Minibinder design against a gammaproteobacterial HAD family hydrolase

The binder covers a surface of loops and adjoining helices on a HAD family hydrolase from Gammaproteobacteria. One part offers isoleucine and proline beside a charged helix, and another offers glycine backbone among arginine, serine and lysine side chains. All structures and effects on binding described here are computed, not measured.

Target sequence: MLALLQGKRMYALFDLDGTVHDKAQSLKACAESMHNKFLDSGGDANQFIDEFVKENCIIQPKAKVFENLASKFNIEPDIEANMLKYFDESFQNYSKRFDGVLECMNYLKGEGVKIACVTNGRGFFQRNKIKALGLECFFDVIVTSGELSIKKPDPIIFNAALEKLGASSDNSVFIGDNLKADMEPSKKLGMRTIWVNNKSNLKPEFVDYKLSSFSEFRDIWQAITRR

Starting minibinder, 89 residues: GVEKVLEKIEEMTDDEDIADVLYYAFKNKGDEDISKKILEAFRKKPGYLQDVKDLYEEYKDEFEEDFVEFIERFLDALENGGFDFLLNQ

Modelled complex:
């Protein structure tokens, strides 16, 4: 009622990976399951989990990741192949949210805010990840680059999400972790920007706000919407 | 199998998926049937040439040298046609 009666409606657009989906914790959960399922040895479970997370956070072919792990942990070739297959089929099932994301989504819905997800990735894969995160019910619109054959930072994918929301860029806020894929293009389109980053103390000047923890989200949102 | 890789090619847009498919092609470069299927799948979407170029420019100093050399040959095939580089190199 209140936002619509007092001015134009505000809209929120979220990136998925690295923004609401905690890749490191998701990989840790997957590694624990993988170690239990395929590597029935004591003593180096923590070492395997740490290395698994490290290798999977480097952009490289997934087959190369498992070759490196197999070399380091003396994993038999047939087990290595089965582990890769298991990862390909099951990783999205271990999806973990960053702390505070659920509260953030509930807050926005309570404020009457329409929410989109704008994500680079294959449609089925990204939608299953959103479902596993328990966030499907919060997104009024889900746009994946795989379904559009157009990816961030191309303005077309952002405009597709805005159109489906019935929003314009000047009443929309983009929340994302990637400066080049999320922040620069959304700013160029005239959106307000919230950069999700808990590792750097420095915020680029063109970014409107930096979010180090989702516990800060309500205060930042209120500052943007100037209630 | 190759059929799951071909399904991925139809919808992939991110660097991780593209790197996965290219690495599969690299590991199977001596298999004529697999190499033809993958190259034909990339040719179906004109934008994939630029996507592979972008991947190469961003990660050529991070990927292993022989894989980088394979990507260069794959790019040449996409730009200029041809197939033989995948079977013999």
């Amino acid at each position: 009622m209140l936002a619509l009666l007092q001015g134009k409606r505000m809209y929120a657009l979220f990136d998925l990976d690295g923004t609401v989906h905690d890749k490191a914790q998701s990989l840790k959960a997957c590694a624990e399951s993988m170690h239990n399922k395929f590597l029935d040895s004591g003593g180096d479970a923590n070492q395997f989990i740490d290395e698994f997370v490290k290798e999977n956070c480097i952009i490289q072919p997934k087959a190369k990741v498992f070759e490196n792990l197999a070399s380091k942990f003396n994993i038999e070739p047939d087990i290595e192949a089965n582990m890769l297959k298991y990862f390909d089929e099951s990783f999205q099932n271990y999806s973990k949210r960053f702390d505070g994301v659920l509260e953030c989504m509930n807050y926005l819905k309570g404020e009457g805010v329409k929410i989109a997800c704008v994500t680079n990735g294959r449609g089925f894969f990204q939608r299953n990840k959103i479902k596993a995160l328990g966030l499907e019910c919060f997104f009024d619109v889900i746009v994946t680059s795989g379904e559009l054959s157009i990816k961030k930072p191309d303005p077309i994918i952002f405009n597709a999400a805005l159109e489906k929301l019935g929003a314009s860029s000047d009443n929309s806020v983009f929340i994302g972790d990637n400066l080049k894929a999320d922040m620069e293009p959304s700013k160029k389109l005239g959106m307000r920007t919230i950069w999700v980053n808990n590792k750097s103390n420095l915020k680029p000047e063109f970014v409107d706000y930096k979010l180090s923890s989702f516990s800060e989200f309500r205060d930042i949102w209120q500052a943007i919407t100037r209630r | 199998g190759v059929e799951k890789v071909l399904e991925k090619i139809e919808e992939m847009t991110d660097d991780e998926d593209i790197a996965d498919v290219l690495y599969y092609a690299f590991k199977n470069k001596g298999d004529e049937d697999i190499s033809k299927k993958i190259l034909e799948a990339f040719r179906k979407k004109p934008g994939y040439l630029q996507d592979v170029k972008d991947l190469y420019e961003e990660y050529k100093d991070e990927f292993e040298e022989d894989f980088v050399e394979f990507i260069e040959r794959f790019l040449d095939a996409l730009e200029n046609g041809g197939f033989d580089f995948l079977l013999n190199q």

Each round makes replacements in the incumbent, the best binder so far. Replaced positions always belong to the binder.

1. E to Y at position 11 is predicted to be very harmful. The binder's loop glutamate rests against target R122 and G146 and hydrogen bonds to the backbone of G123. The tyrosine variant has no reliable modelled pose, so a poor fit of the bulky ring is only an inference. The starting design stays.

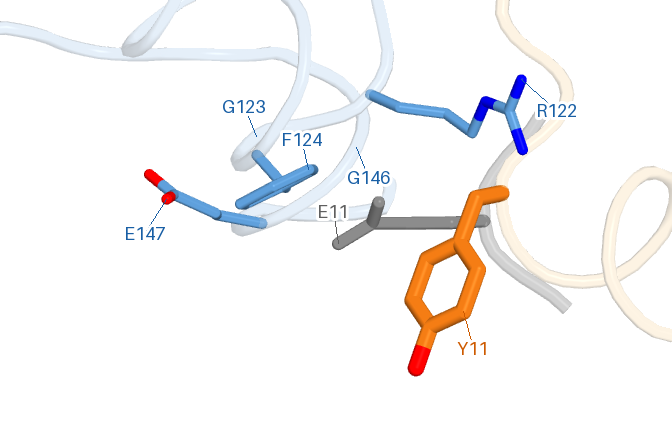
E to Y at position 11 near target R122, G123 and G146, with the old side chain gray, the new one orange and target residues blue. Each close-up shows one of several predicted models, with close polar atoms joined by dashes; the text goes by what most predictions agree on, which may be fewer bonds.

2. K to Y at position 4, E to D at position 11 and A to L at position 19 together outperform the start in silico. Leucine extends the alanine's contact with target P61 to I59 and Q60, plausibly burying more nonpolar surface. The shorter D11 keeps target R122 but gives up G146 and the G123 hydrogen bond. Position 4 loses its salt bridge to target E89, and binder D17 stops packing against target R122. No replacement can be credited alone, and all three carry forward.

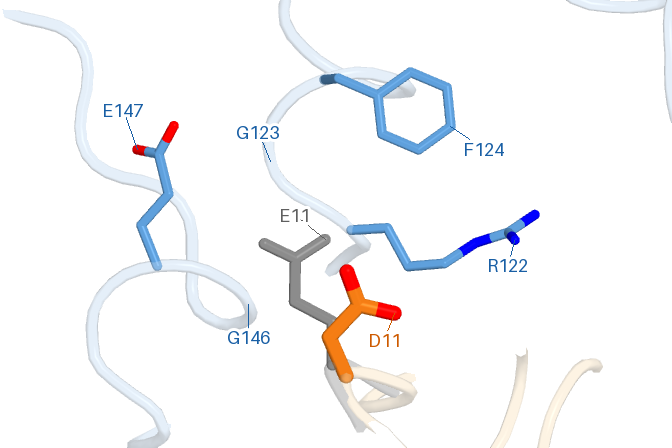
E to D at position 11 beside target R122, G123 and G146.

3. D to E at position 11, L to A at position 19 and K to R at position 27 are expected to hurt. E11 recovers its earlier contacts and R27 forms a salt bridge with target E67, but A19 leaves target I59 and Q60 and only grazes P61. The lost packing may outweigh the polar gains. The incumbent stands.

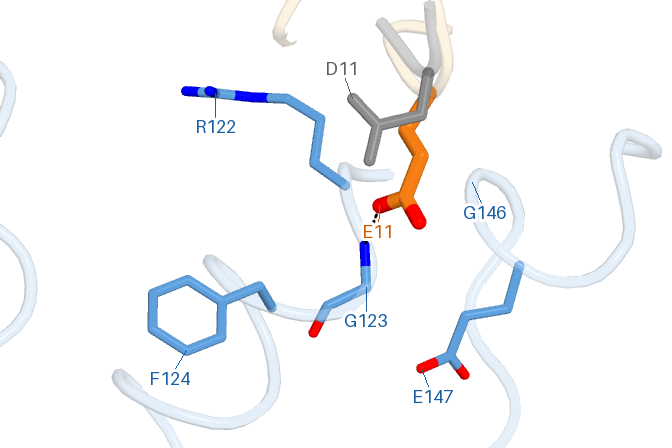
D to E at position 11, with target R122, G123 and G146.

4. Y to F at position 23 underperforms in silico. The ring still lies against target P61, A63 and E67, but loses the hydrogen bond to E67 and the contact with K64. Binder D17 also loses its salt bridge to target R122. The hydroxyl appears useful at the polar edge of this patch, and tyrosine stays.

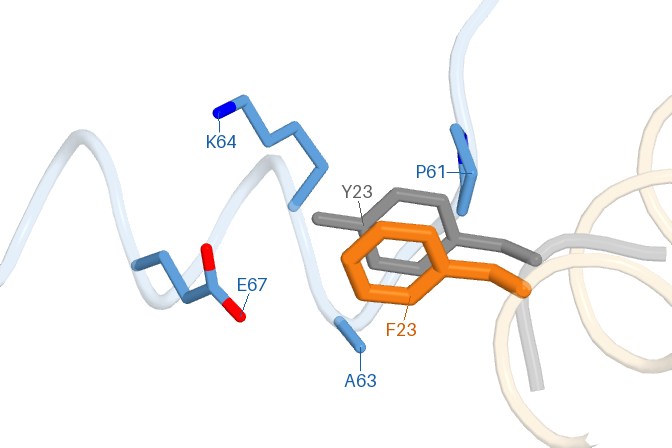
Y to F at position 23 among target P61, A63, K64 and E67.

5. L to M at position 19 is predicted to be harmless, with no clear gain. Methionine touches target Q60 and P61 but not I59. Another sizeable hydrophobic side chain seems to serve about as well, and the incumbent keeps leucine.

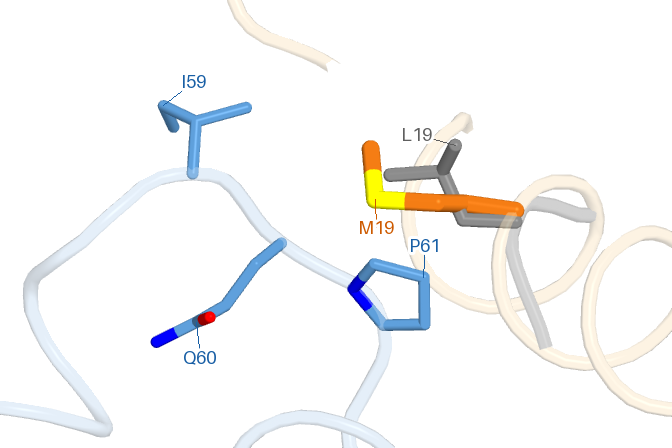
L to M at position 19 beside target I59, Q60 and P61.

6. T to S at position 13 is expected to help. Threonine hydrogen bonds to target S145 and the G121 backbone, while its own backbone bonds to K151. Serine nestles against target G121 and R122 and uses its backbone to bond with G121 and S145. Binder D14 now meets target N120 and binder Y4 meets target L84, although binder E7 nears the like charge of target D88 and the D17 salt bridge is lost. Removing the methyl group may let the loop settle more comfortably. S13 joins the incumbent.

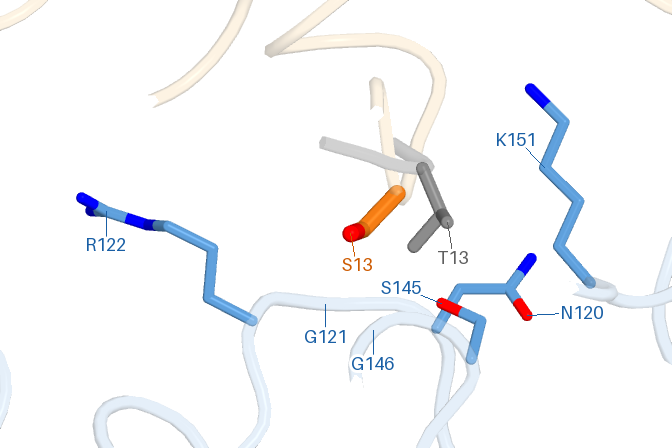
T to S at position 13, with target N120, G121, R122, S145 and K151.

7. The combination of D to Q at position 15, D to E at position 17 and Y to F at position 59 is predicted to be harmful. E17 gains a salt bridge to target R122, F59 keeps the contact with target I59, and Q15 loses a marginal one with target K151. Binder S13 rearranges its hydrogen bonds and Y4 leaves target L84, suggesting a shift that the new ion pair does not repay. None is kept.

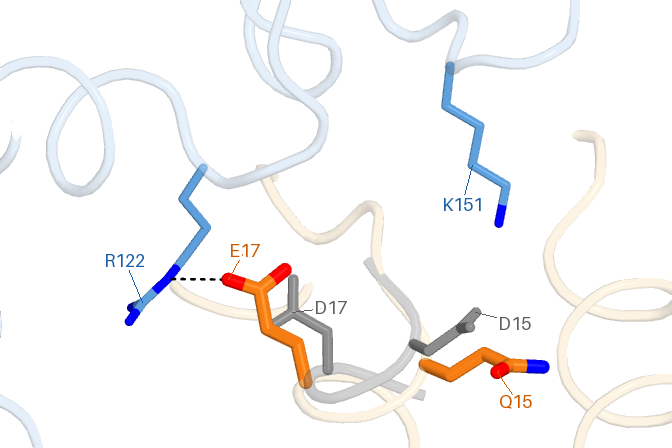
D to E at position 17 and D to Q at position 15 near target R122 and K151.

8. K to R at position 8, S to N at position 13 and Y to H at position 23 underperform badly in silico. R8, like the lysine, sits near the positive target R122. N13 touches target N120 and G121 without the serine's backbone hydrogen bonds, and H23 retains only target P61, losing A63, K64 and E67. Weakening both patches at once could explain the size of the drop. The incumbent is unchanged.

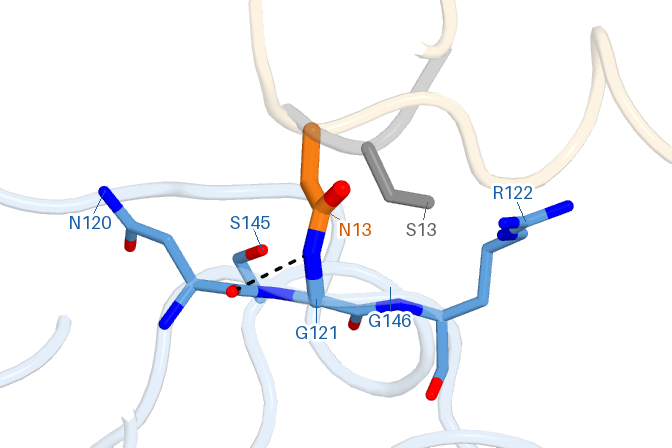
S to N at position 13 beside target N120, G121 and S145.

9. E to N at position 62 is predicted to be helpful. The glutamate has no lasting target contact, whereas asparagine lies against target I58 and hydrogen bonds to the I59 backbone. Binder L19 regains target I59, and binder F63 reaches target Q60 and P61. A short, neutral amide probably suits this largely nonpolar loop better than a carboxylate, which is costly to remove from water. The variant becomes the incumbent.

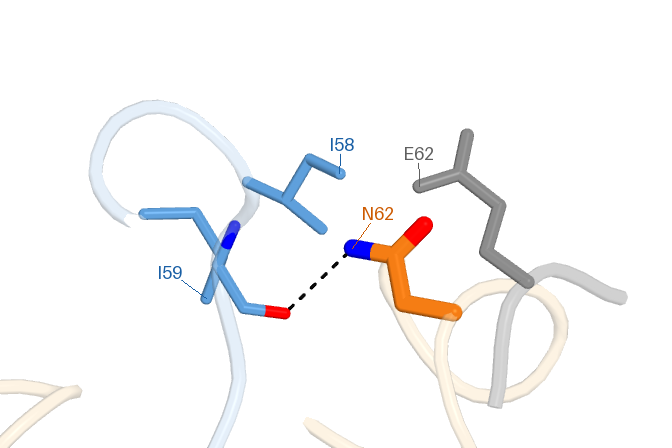
E to N at position 62 next to target I58 and I59.

10. K to E at position 27 is expected to hurt. The salt bridge with target E67 gives way to neighbouring negative charges, making repulsion the likely cause. Binder K8 also loses a salt bridge to target D88. Lysine stays.

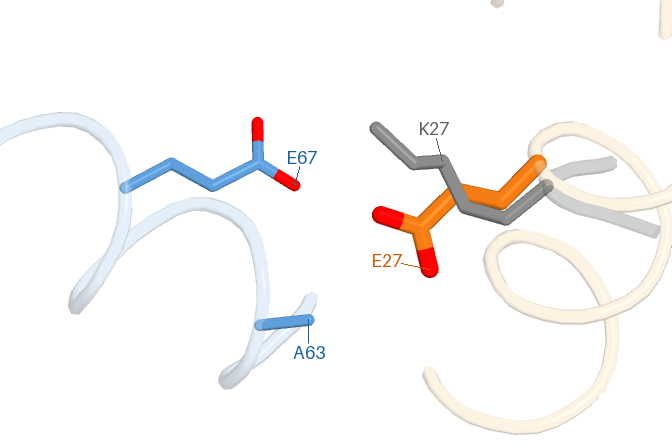
K to E at position 27, with target A63 and E67.

11. With Y to K at position 4, S to T at position 13 and L to A at position 19, the design underperforms in silico. K4 loses target L84, T13 lacks the backbone bond to target S145, and A19 touches only target P61. The contacts of binder K8, D14 and D15 with target D88, N120 and K151, respectively, also go. These reversions seem to loosen several parts of the interface, and none is retained.

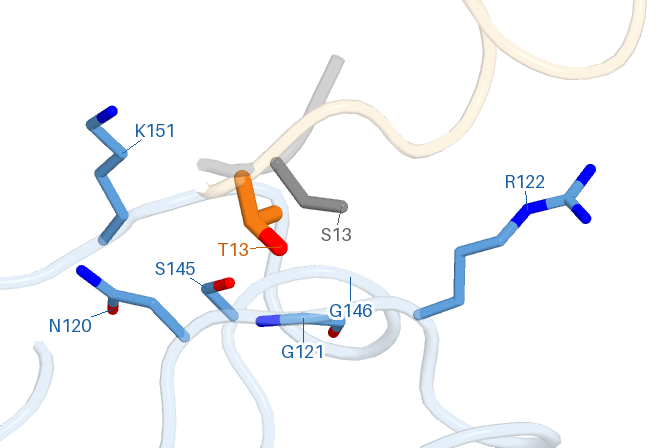
S to T at position 13 near target N120, G121, S145 and K151.

12. S to T at position 13, E to K at position 32 and N to E at position 62 are expected to hurt greatly. T13 again lacks the bond to target S145, while E62 loses target I58 and the hydrogen bond to I59. Position 32 makes no stable target contact with either side chain, so the other replacements are likelier causes, though this is untested. The incumbent holds.

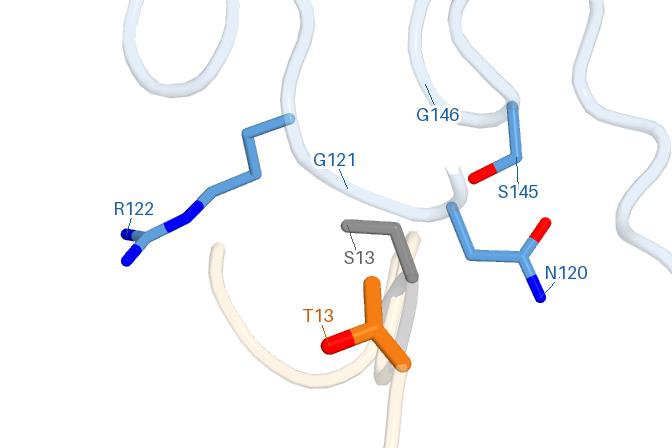
S to T at position 13 alongside target N120, G121 and S145.

13. Y to K at position 4, S to A at position 13 and N to E at position 62 are predicted to be strongly harmful. Alanine preserves the contact with target G121 and the backbone bond to S145, which evidently need no hydroxyl. However, K4 loses target L84, E62 merely brushes target I59, and binder K8 and E16 lose salt bridges to target D88 and K62. Binder D17 pairs with target R122 again, apparently without compensating. The variant is dropped.

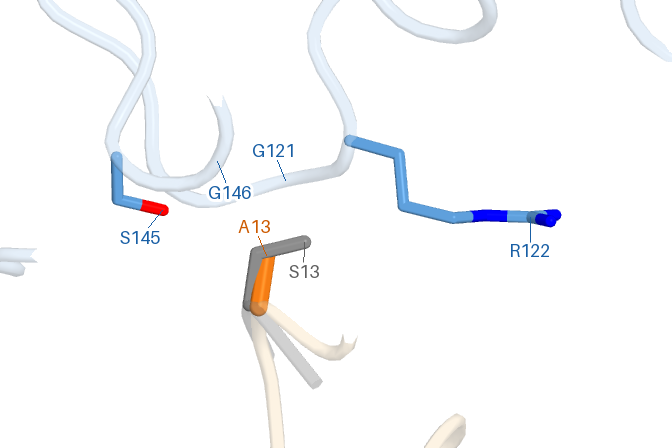
S to A at position 13, with target G121, R122 and S145.

14. D to E at position 11, S to Q at position 13 and D to V at position 20 underperform by a wide margin in silico. In the incumbent, D11 and S13 sit against target R122 and G121, and D20 hydrogen bonds to the backbone of target K62. The variant has no dependable pose to explain the result, although glutamine might crowd the loop and a valine side chain cannot hydrogen bond. Nothing carries forward.

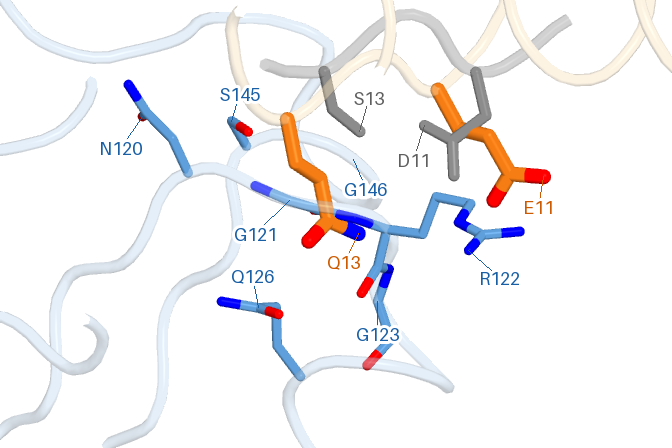
S to Q at position 13 and D to E at position 11, overlaid on the earlier design's pose near target G121, R122, G123 and S145.

15. F to Y at position 83 is predicted to be harmful. Neither side chain contacts the target consistently. Binder D14 and E64 lose their packing against target N120 and K64, but the contacts do not explain why. Phenylalanine stays.

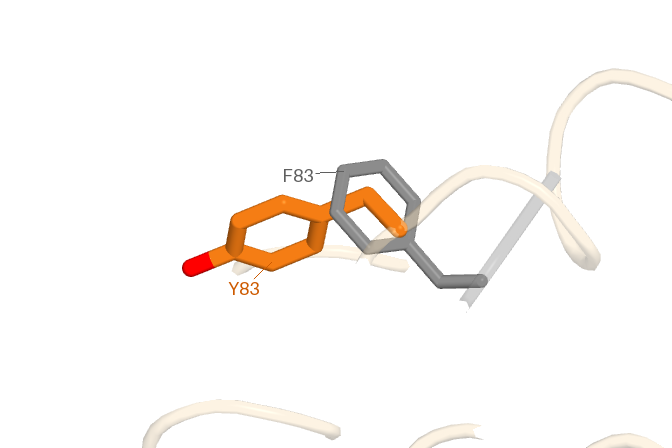
F to Y at position 83, with no target residue close enough to draw.

16. K to M at position 27 underperforms the incumbent in silico. Methionine is similar in length but uncharged, and the salt bridge to target E67 disappears. Binder Y23 also stops packing against target K64 and E67, which suggests that lysine helps seat this end of the helix. K27 is kept.

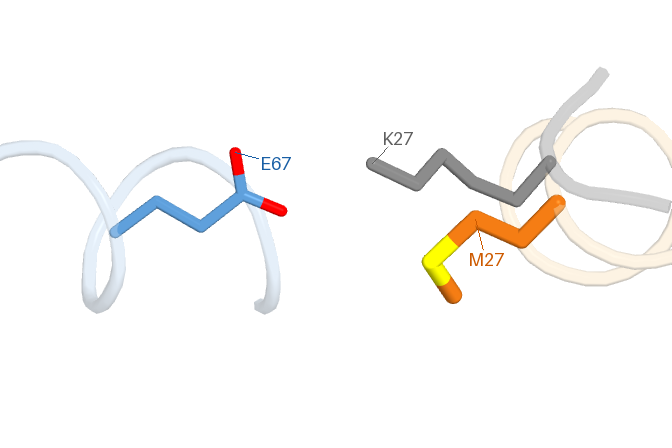
K to M at position 27 opposite target E67.

The best design is the incumbent from round 9, which far outperforms the start in silico and has a confidently predicted interface. It carries Y4, D11 and L19 from round 2, S13 from round 6 and N62 from round 9.

Final sequence: GVEYVLEKIEDMSDDEDILDVLYYAFKNKGDEDISKKILEAFRKKPGYLQDVKDLYEEYKDNFEEDFVEFIERFLDALENGGFDFLLNQ

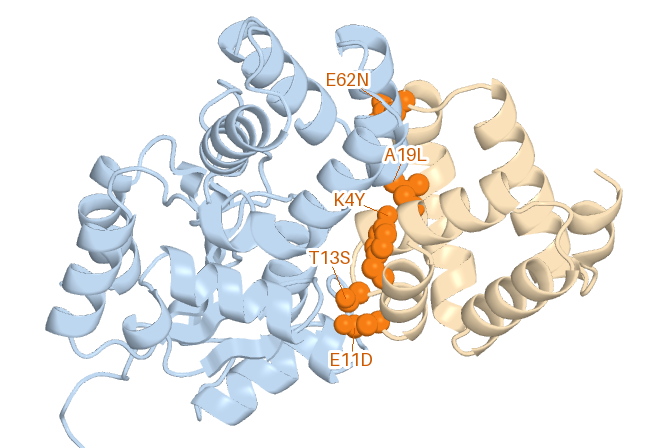
The final complex, with the target pale blue, the binder pale orange and side chains that differ from the start as orange spheres.

The predictions favor hydrophobic cover over target I58 to P61, supplied by binder Y59, F63, F67 and leucine or methionine at position 19, with a neutral asparagine at 62 bonding to the target backbone. Beside target E67, they favor tyrosine at 23 and a positive side chain at 27. Against target G121 and S145, they prefer serine to threonine at binder position 13. The best model also places binder Y4 on target L84, D11 on target R122, and acidic side chains at 15, 16, 20, 51 and 64 against target lysines, though their individual worth is not isolated.

The predictions disfavor tyrosine at binder positions 11 and 83, loss of the hydroxyl at 23, an acidic or uncharged residue at 27, and glutamate at 62. An added salt bridge is not expected to be enough when packing is lost elsewhere.